# Shaping a minibinder against an OmpR/PhoB-type domain

The target is an OmpR/PhoB-type domain-containing protein from an Actinomycetes bacterium.

Target sequence: MEVGVVFGSVNHAAATTPTLQDDTLSLGPLELRLGDREALVSGVRASLTVREFEVLEALTERPDRVITREDVYGRVWGGRMPYRDRAVDVHVKRIRQKLGAIAPEWTFVHTHFGIGYRLSPEVTDGGQQ

The starting binder, an 89-residue helical miniprotein: NEEEELSEEELKEEAEERLEGLRRYFREFNDLDDALERAYRVLQILREKGMDKKLVDRLFDERDEFVDNDYDEEKFIEFLDKLIKILYQ

Predicted complex (target, then binder):
């Protein structure tokens, strides 16, 4: 049985709960090896920095939910997000660039303008963003 | 804590000096993420030291515009130039 993403017939975008086995957090084609701090997409390493990995991890642990920039900041950097900080936005941009270079047919992180970000691995259908 | 605070002119001069140093730093190391973080710290220092709110908000607006668009190393140098220009308007 295939849990594939086909436009118009998707069972779920990210309804599958992330699985944690052998210190690897998995959601769809995305794997986060927590001990090594490596991210892979369909087995190919994304080569994220430490902070990029931590941002992606924070989003992956709460799939298909909008996580505010303040919450991501608190989980990754700790404390309260400073006045008008943009660290989360910058790191999400770099994550998108690196994941997109590996698997351009997938969209992983979705922007909710003015609020935050949502992780939901989806196969894009000609409207990649 | 009871030390005299810098005047507005002195704060602008210090911020300009840090931004010029950041330009030299960026040209040598070409680390855009670190450079953005250092530019952000300049703006935060101005805010924390009580620089005029209207001026501080204009500086942050310029930063927000920069990070919200596709940017690269050349545009970062232009961004620093714009920040310095805003300091003295």
């Amino acid at each position: 049985m295939e849990v594939g993403v086909v436009f118009g017939s998707v069972n779920h975008a990210a309804a599958t709960t992330p699985t944690l086995q052998d210190d690897t957090l998995s959601l769809g084609p995305l794997e986060l090896r927590l001990g090594d701090r490596e991210a892979l997409v369909s087995g190919v390493r994304a080569s994220l920095t430490v902070r990029e990995f931590e941002v992606l991890e924070a989003l992956t642990e709460r799939p298909d939910r909008v996580i505010t920039r303040e919450d991501v900041y608190g989980r990754v950097w700790g404390g309260r997000m400073p006045y008008r900080d943009r660290a989360v936005d910058v790191h999400v941009k770099r994550i998108r660039q690196k994941l997109g270079a590996i698997a351009p047919e997938w969209t992983f992180v979705h922007t909710h303008f003015g609020i935050g970000y949502r992780l939901s691995p989806e196969v894009t259908d000609g409207g990649q963003q | 804590n009871e030390e005299e605070e810098l005047s507005e002119e002195e704060l602008k001069e210090e911020a300009e000096e840090r931004l010029e140093g950041l330009r030299r730093y960026f040209r040598e190391f070409n680390d855009l993420d670190d450079a953005l973080e250092r530019a952000y710290r300049v703006l935060q220092i101005l805010r924390e030291k009580g620089m005029d709110k209207k001026l501080v908000d204009r500086l942050f607006d310029e930063r927000d515009e920069f990070v919200d668009n596709d940017y690269d190393e050349e545009k970062f140098i232009e961004f620093l130039d714009k920040l310095i220009k805003i300091l003295y308007q």

The site combines a target loop (Pro82, Tyr83, Arg84, Asp85) with neighboring helical residues, including Trp77, Arg86, Val90, His91, Lys93 and Arg94. It is rich in positive charge, with scattered nonpolar surfaces, and the binder meets it mainly through helices 2 and 3. Every structure and binding outcome here is a computational prediction, not a measurement.

## Step 1: E37K, D57T, D61S

Binder Asp57 and Asp61 form salt bridges with target Arg84, and Asp57 also hydrogen-bonds to target Tyr83. Binder Glu37 has no steady partner. By the model, the variant is far less likely to bind. It finds no reliable placement, probably because losing three acids and adding a lysine suits a basic site poorly.

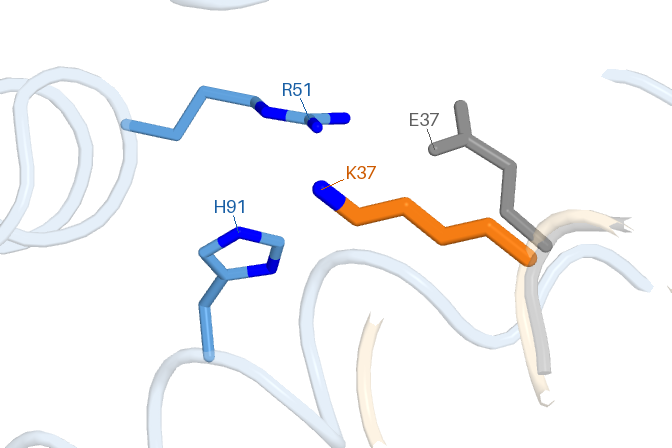
E37K overlaid on the earlier pose, with the old side chain gray, the new one orange and target Arg51 and His91 blue. Throughout, dashed lines are the polar contacts of just the one model drawn; the text goes by what most predictions agree on, which may be fewer bonds.

## Step 2: F60V, D64K

Binder Phe60 rests against target Tyr83 and Arg84, while Asp64 bridges target Arg84 and Arg86. Predicted binding becomes much less likely, with no dependable pose. Valine may leave a gap, and lysine would face two like charges.

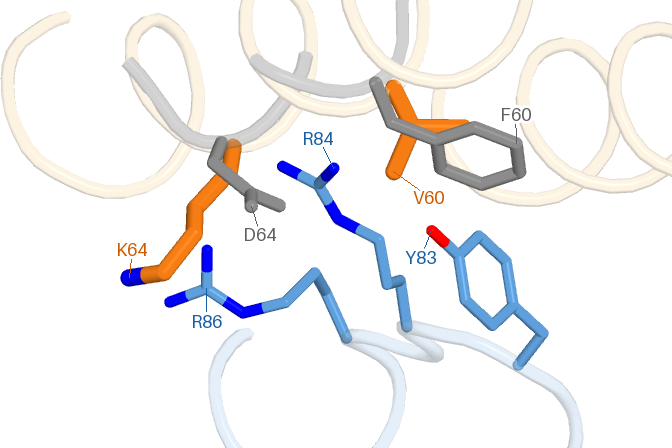
D64K and F60V overlaid on the earlier pose, beside target Tyr83, Arg84 and Arg86.

## Step 3: Q44W, D64Q

Binder Gln44 hydrogen-bonds to the target's Tyr83 backbone, and Asp64 pairs with the two arginines. The model finds this version far less likely to bind and cannot place it firmly. Neutral glutamine cannot make salt bridges, a plausible cause, though the bulky tryptophan may contribute.

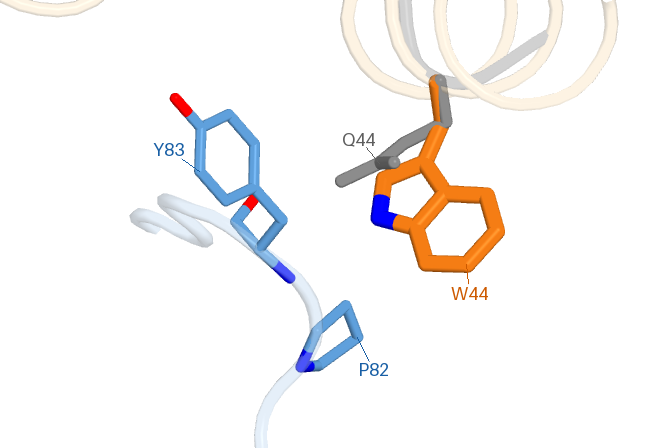
Q44W overlaid on the earlier pose, near target Pro82 and Tyr83.

## Step 4: F60M, N69V

Binder Phe60 lies against the target loop, and Asn69 makes a backbone hydrogen bond to target Lys93. The predicted likelihood of binding is about unchanged, so the starting design stays. Met60 keeps the packing against target Tyr83 and Arg84, suggesting that a ring is dispensable here. Val69 loses contact, while binder Asp57 gains a backbone hydrogen bond to Arg84.

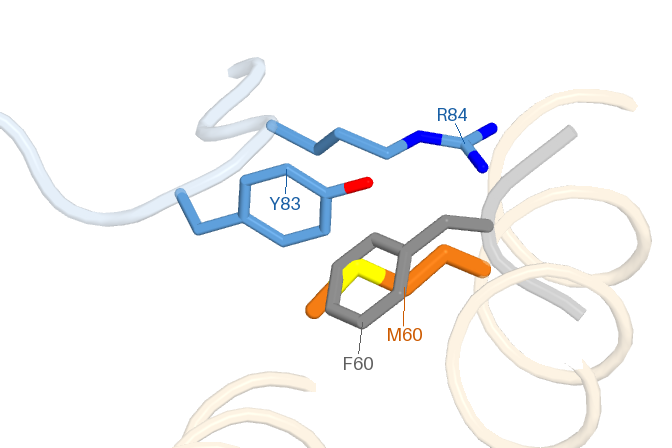
F60M with target Tyr83 and Arg84.

## Step 5: E37Q, Q44Y, F60R, D64R

Binder Gln44, Phe60 and Asp64 all engage the target loop, whereas Glu37 is free. Together, these substitutions make binding far less likely in the model. No convincing complex emerges, plausibly because two new arginines confront target Arg84 and Arg86.

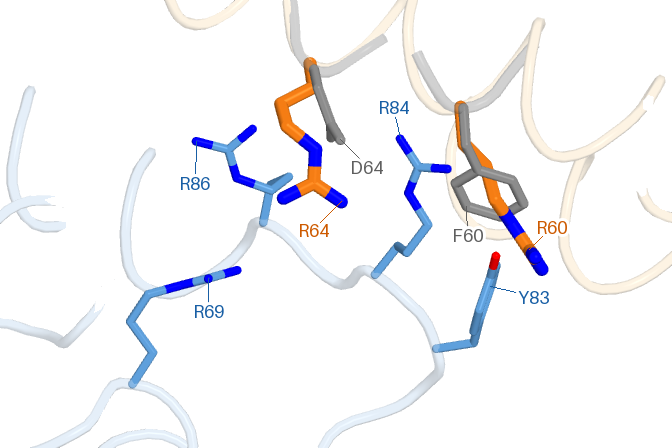
D64R and F60R overlaid on the earlier pose, with target Arg69, Tyr83, Arg84 and Arg86.

## Step 6: Q44T, R63F

Binder Gln44 and Arg63 hydrogen-bond to the target backbone at Tyr83 and Arg84, respectively. Arg63 also leans on target Arg86 despite their like charges. The variant is computed to be much less likely to bind, and its position is uncertain. Losing both hydrogen bonds without compensation may be responsible.

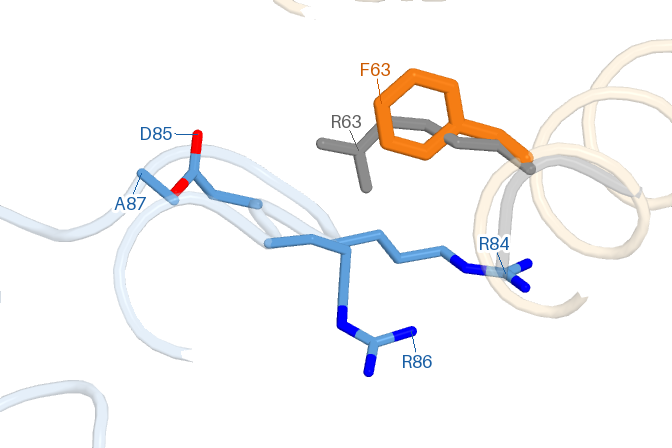
R63F overlaid on the earlier pose, beside target Arg84 through Ala87.

## Step 7: L36F, Q44E

Binder Leu36 has no lasting target contact, and Gln44 holds the target's Tyr83 backbone. Binding is about as likely as before, by the model, and neither substitution is kept. Phe36 remains unengaged and Glu44 only grazes Tyr83. Binder Val67 and Tyr71 reach target Val90 while Tyr40 leaves target Asp85, so gains and losses may cancel.

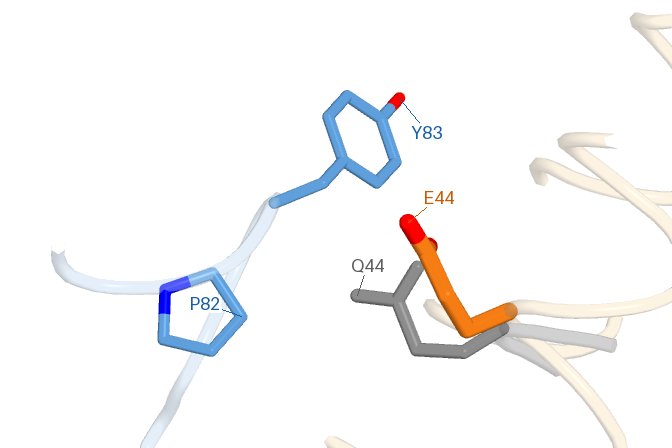
Q44E with target Pro82 and Tyr83.

## Step 8: R63Y, D64Q

Binder Arg63 and Asp64 both engage target Arg84 and Arg86. With the pair replaced, the model rates binding far less likely and offers no trustworthy pose. The repeated failures without Asp64 suggest that its salt bridges matter, although it never changes alone.

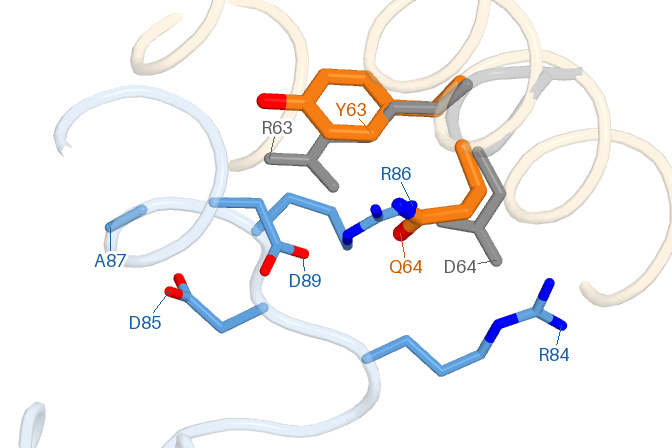
R63Y and D64Q overlaid on the earlier pose, near target Arg84, Asp85 and Arg86.

## Step 9: D33P, R47Y, D57E, V67L

Binder Asp33 pairs with target Arg94 but sits near the target's acidic Glu52. Arg47 touches target Tyr83, Asp57 holds target Tyr83 and Arg84, and Val67 meets target Arg86. This combination is more likely to bind, by the model, and becomes the best design so far.

Pro33 rests on Arg94, Tyr47 lies against Tyr83, Glu57 keeps both polar interactions, and Leu67 extends to target Val90. Binder Gln44 loses its hydrogen bond. Less repulsion and broader nonpolar contact may explain the gain, but no single substitution can be credited.

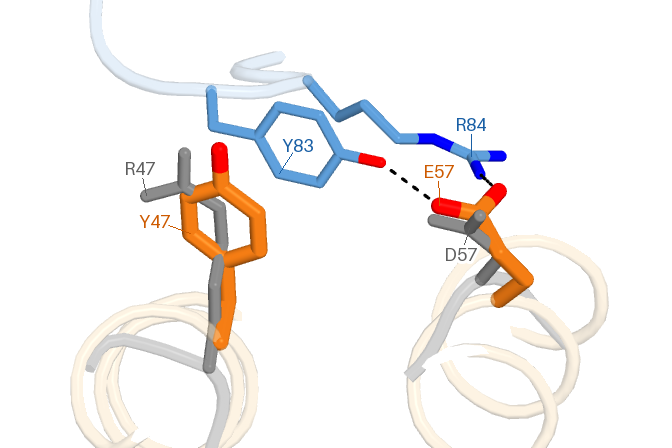
D57E and R47Y with target Tyr83 and Arg84.

## Step 10: E57Y, F60D, R63E, L67P

These four residues of binder helix 3 collectively touch target Tyr83, Arg84, Arg86 and Val90. The modelled chance of binding falls steeply, leaving no settled pose. Proline probably disrupts the helix, and aspartate is a poor substitute for phenylalanine's nonpolar surface.

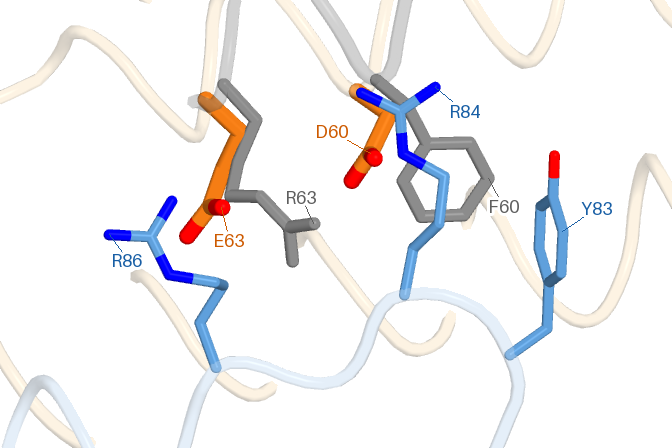
R63E and F60D overlaid on the earlier pose, with target Tyr83, Arg84 and Arg86.

## Step 11: Y47H, F60Y, D61M, L67N

Binder Tyr47 and Phe60 contact target Tyr83, Asp61 pairs with target Arg84, and Leu67 covers target Arg86 and Val90. The result is far less likely to bind, according to the model, and has no clear placement. Losing a salt bridge and making position 67 polar could both hurt.

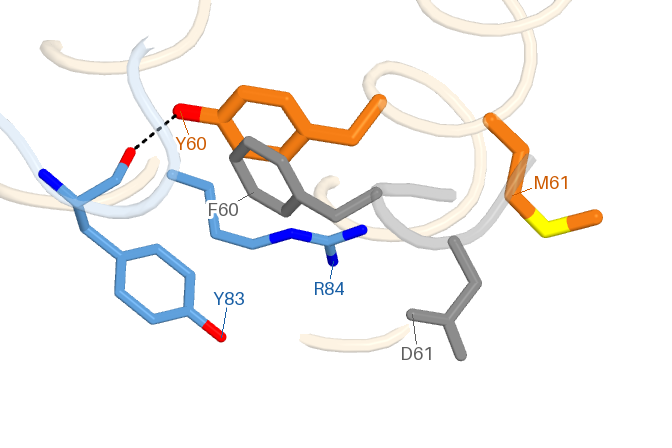
F60Y and D61M with target Tyr83 and Arg84.

## Step 12: Q44T, E57L, F60M, D61K

Binder Gln44 now just brushes target Pro82, Phe60 sits against the loop, and Glu57 and Asp61 hold target Arg84. Binding is predicted to be much less likely, with no reliable arrangement. Since Met60 is tolerated in step 4, suspicion falls mainly on the lost acids and added positive charge.

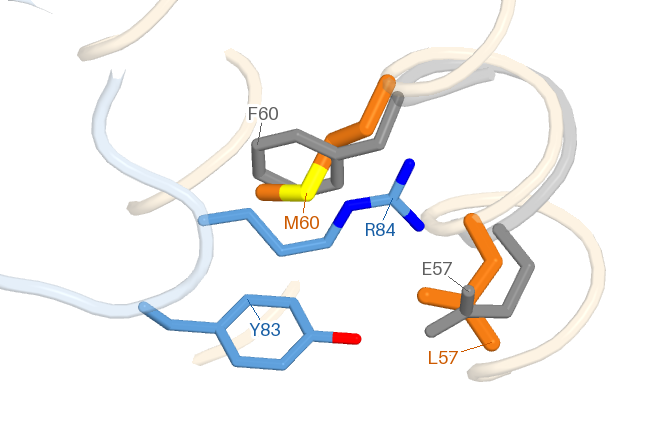
F60M and E57L overlaid on the earlier pose, beside target Tyr83 and Arg84.

## Step 13: Y47R, D61E

Binder Tyr47 contacts target Tyr83, and Asp61 pairs with target Arg84. By the model, this variant is far less likely to bind, and its pose is unresolved. The contacts do not explain so large a drop, since one substitution restores the starting residue and the other preserves charge.

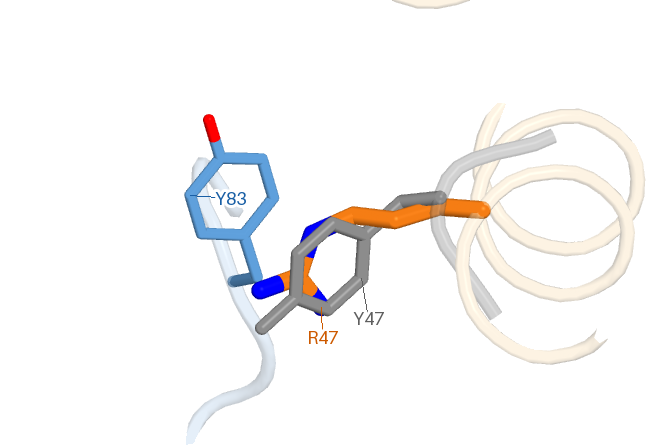
Y47R with target Tyr83.

## Step 14: L19F, R63W

Leu19, in binder helix 1, has no steady target contact. Arg63 bonds to the target's Arg84 backbone and lies against target Arg86. The model judges the variant more likely to bind, and both substitutions carry forward. Trp63 gives up the hydrogen bond but still meets Arg86, where an aromatic face may suit better than another positive charge. Phe19 stays off the interface, though it could act through the fold.

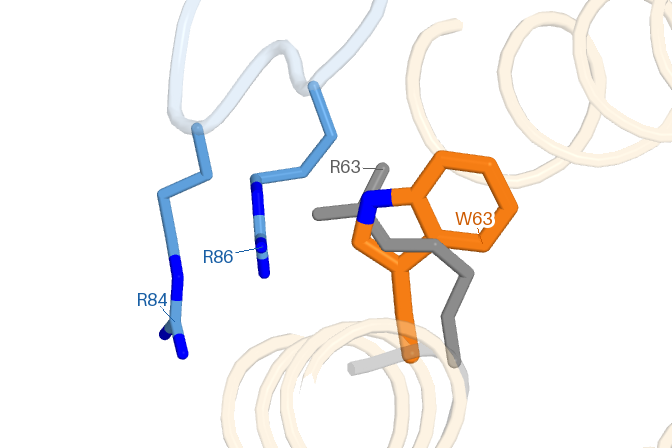
R63W with target Arg84 and Arg86.

## Step 15: P33D, Q44K, L67V, K75S

Binder Pro33 touches target Arg94, Gln44 skims target Pro82, Leu67 spans target Arg86 and Val90, and Lys75 is unengaged. Predicted binding becomes far less likely. Yet Asp33 regains its salt bridge, Lys44 and Val67 keep the same partners, and Ser75 stays free. The contacts explain little, although undoing half of step 9 may matter.

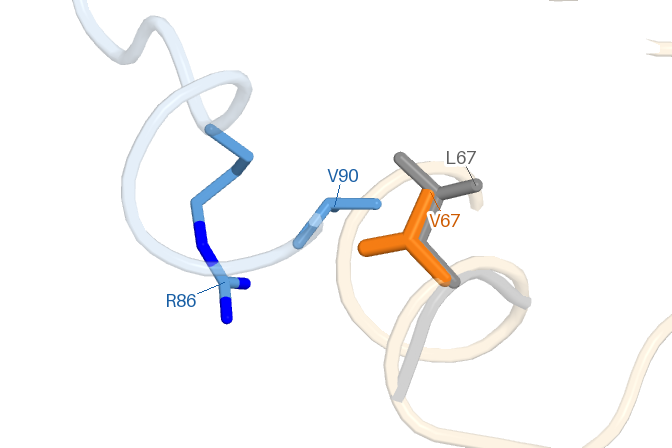
L67V with target Arg86 and Val90, the earlier binder overlaid on the new pose.

## Step 16: Y40D, E57Y, L67I

Binder Tyr40 touches target Pro82 and Asp85 and bonds to the Tyr83 backbone. Glu57 by now only grazes the loop, while Leu67 covers target Arg86 and Val90. The model makes this design much less likely to bind. Ile67 keeps those partners, Tyr57 meets Tyr83, and binder Gln44 re-engages the loop. Asp40, however, trades the tyrosine's contacts for a like charge near Asp85, the likeliest culprit.

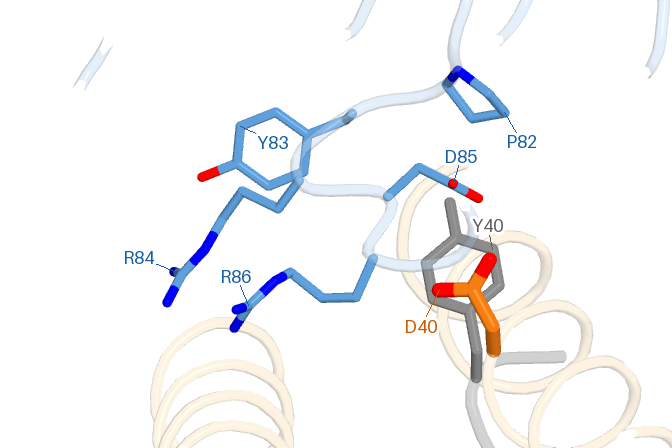
Y40D with target Pro82 through Arg86.

## Step 17: Q44F, W63A, D68K

Binder Gln44 scarcely reaches target Pro82, Trp63 rests on target Arg86, and Asp68 forms a salt bridge with that arginine. The variant is more likely to bind, by the model, and is kept.

The pose shifts. Phe44 settles against target Pro82 and Tyr83, Ala63 loses contact, and Lys68 makes a backbone hydrogen bond to target Lys93. Binder Glu37 gains target Trp77 and Ala87, while Tyr40 releases target Tyr83 and Asp85. The new contacts from helix 2 may outweigh these losses.

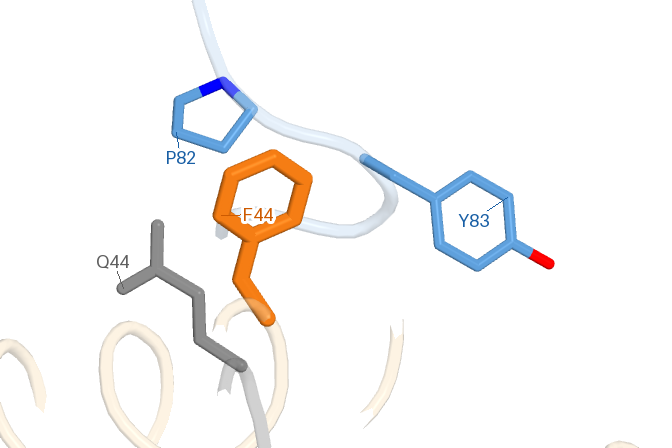
Q44F with target Pro82 and Tyr83.

## What the target wants

The best design overall combines steps 9, 14 and 17, and is predicted to be far more likely to bind than the start.

Final sequence: NEEEELSEEELKEEAEERFEGLRRYFREFNDLPDALERAYRVLFILYEKGMDKKLVERLFDEADEFLKNDYDEEKFIEFLDKLIKILYQ

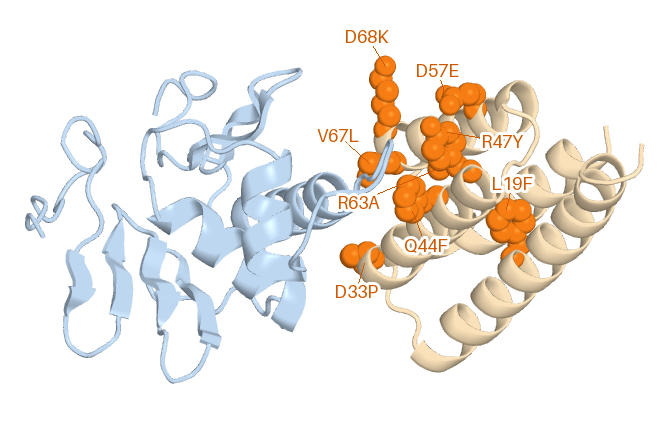
The final complex, with the target pale blue, the binder pale orange and side chains that differ from the start as orange spheres.

The predictions favor acids facing target Arg84 and Arg86: binder Glu57, Asp61 and Asp64. Every variant that alters 61 or 64 fares much worse, though always alongside other substitutions.

Around these acids, they favor large nonpolar or aromatic side chains. Binder Phe44, Tyr47 and Phe60 surround target Tyr83, with methionine apparently tolerated at 60. Binder Tyr40 and Leu67 meet target Arg86, while Leu36, Leu67 and Tyr71 cover target Val90. Binder Glu37 adds hydrogen bonds to target Trp77 and His91, and binder Pro33 and Glu73 engage target Arg94. Position 63 needs no large side chain in the final pose.

The predictions argue against positive charge at binder positions 60, 61 and 64, aspartate at 40, a small side chain at 60, and proline within helix 3.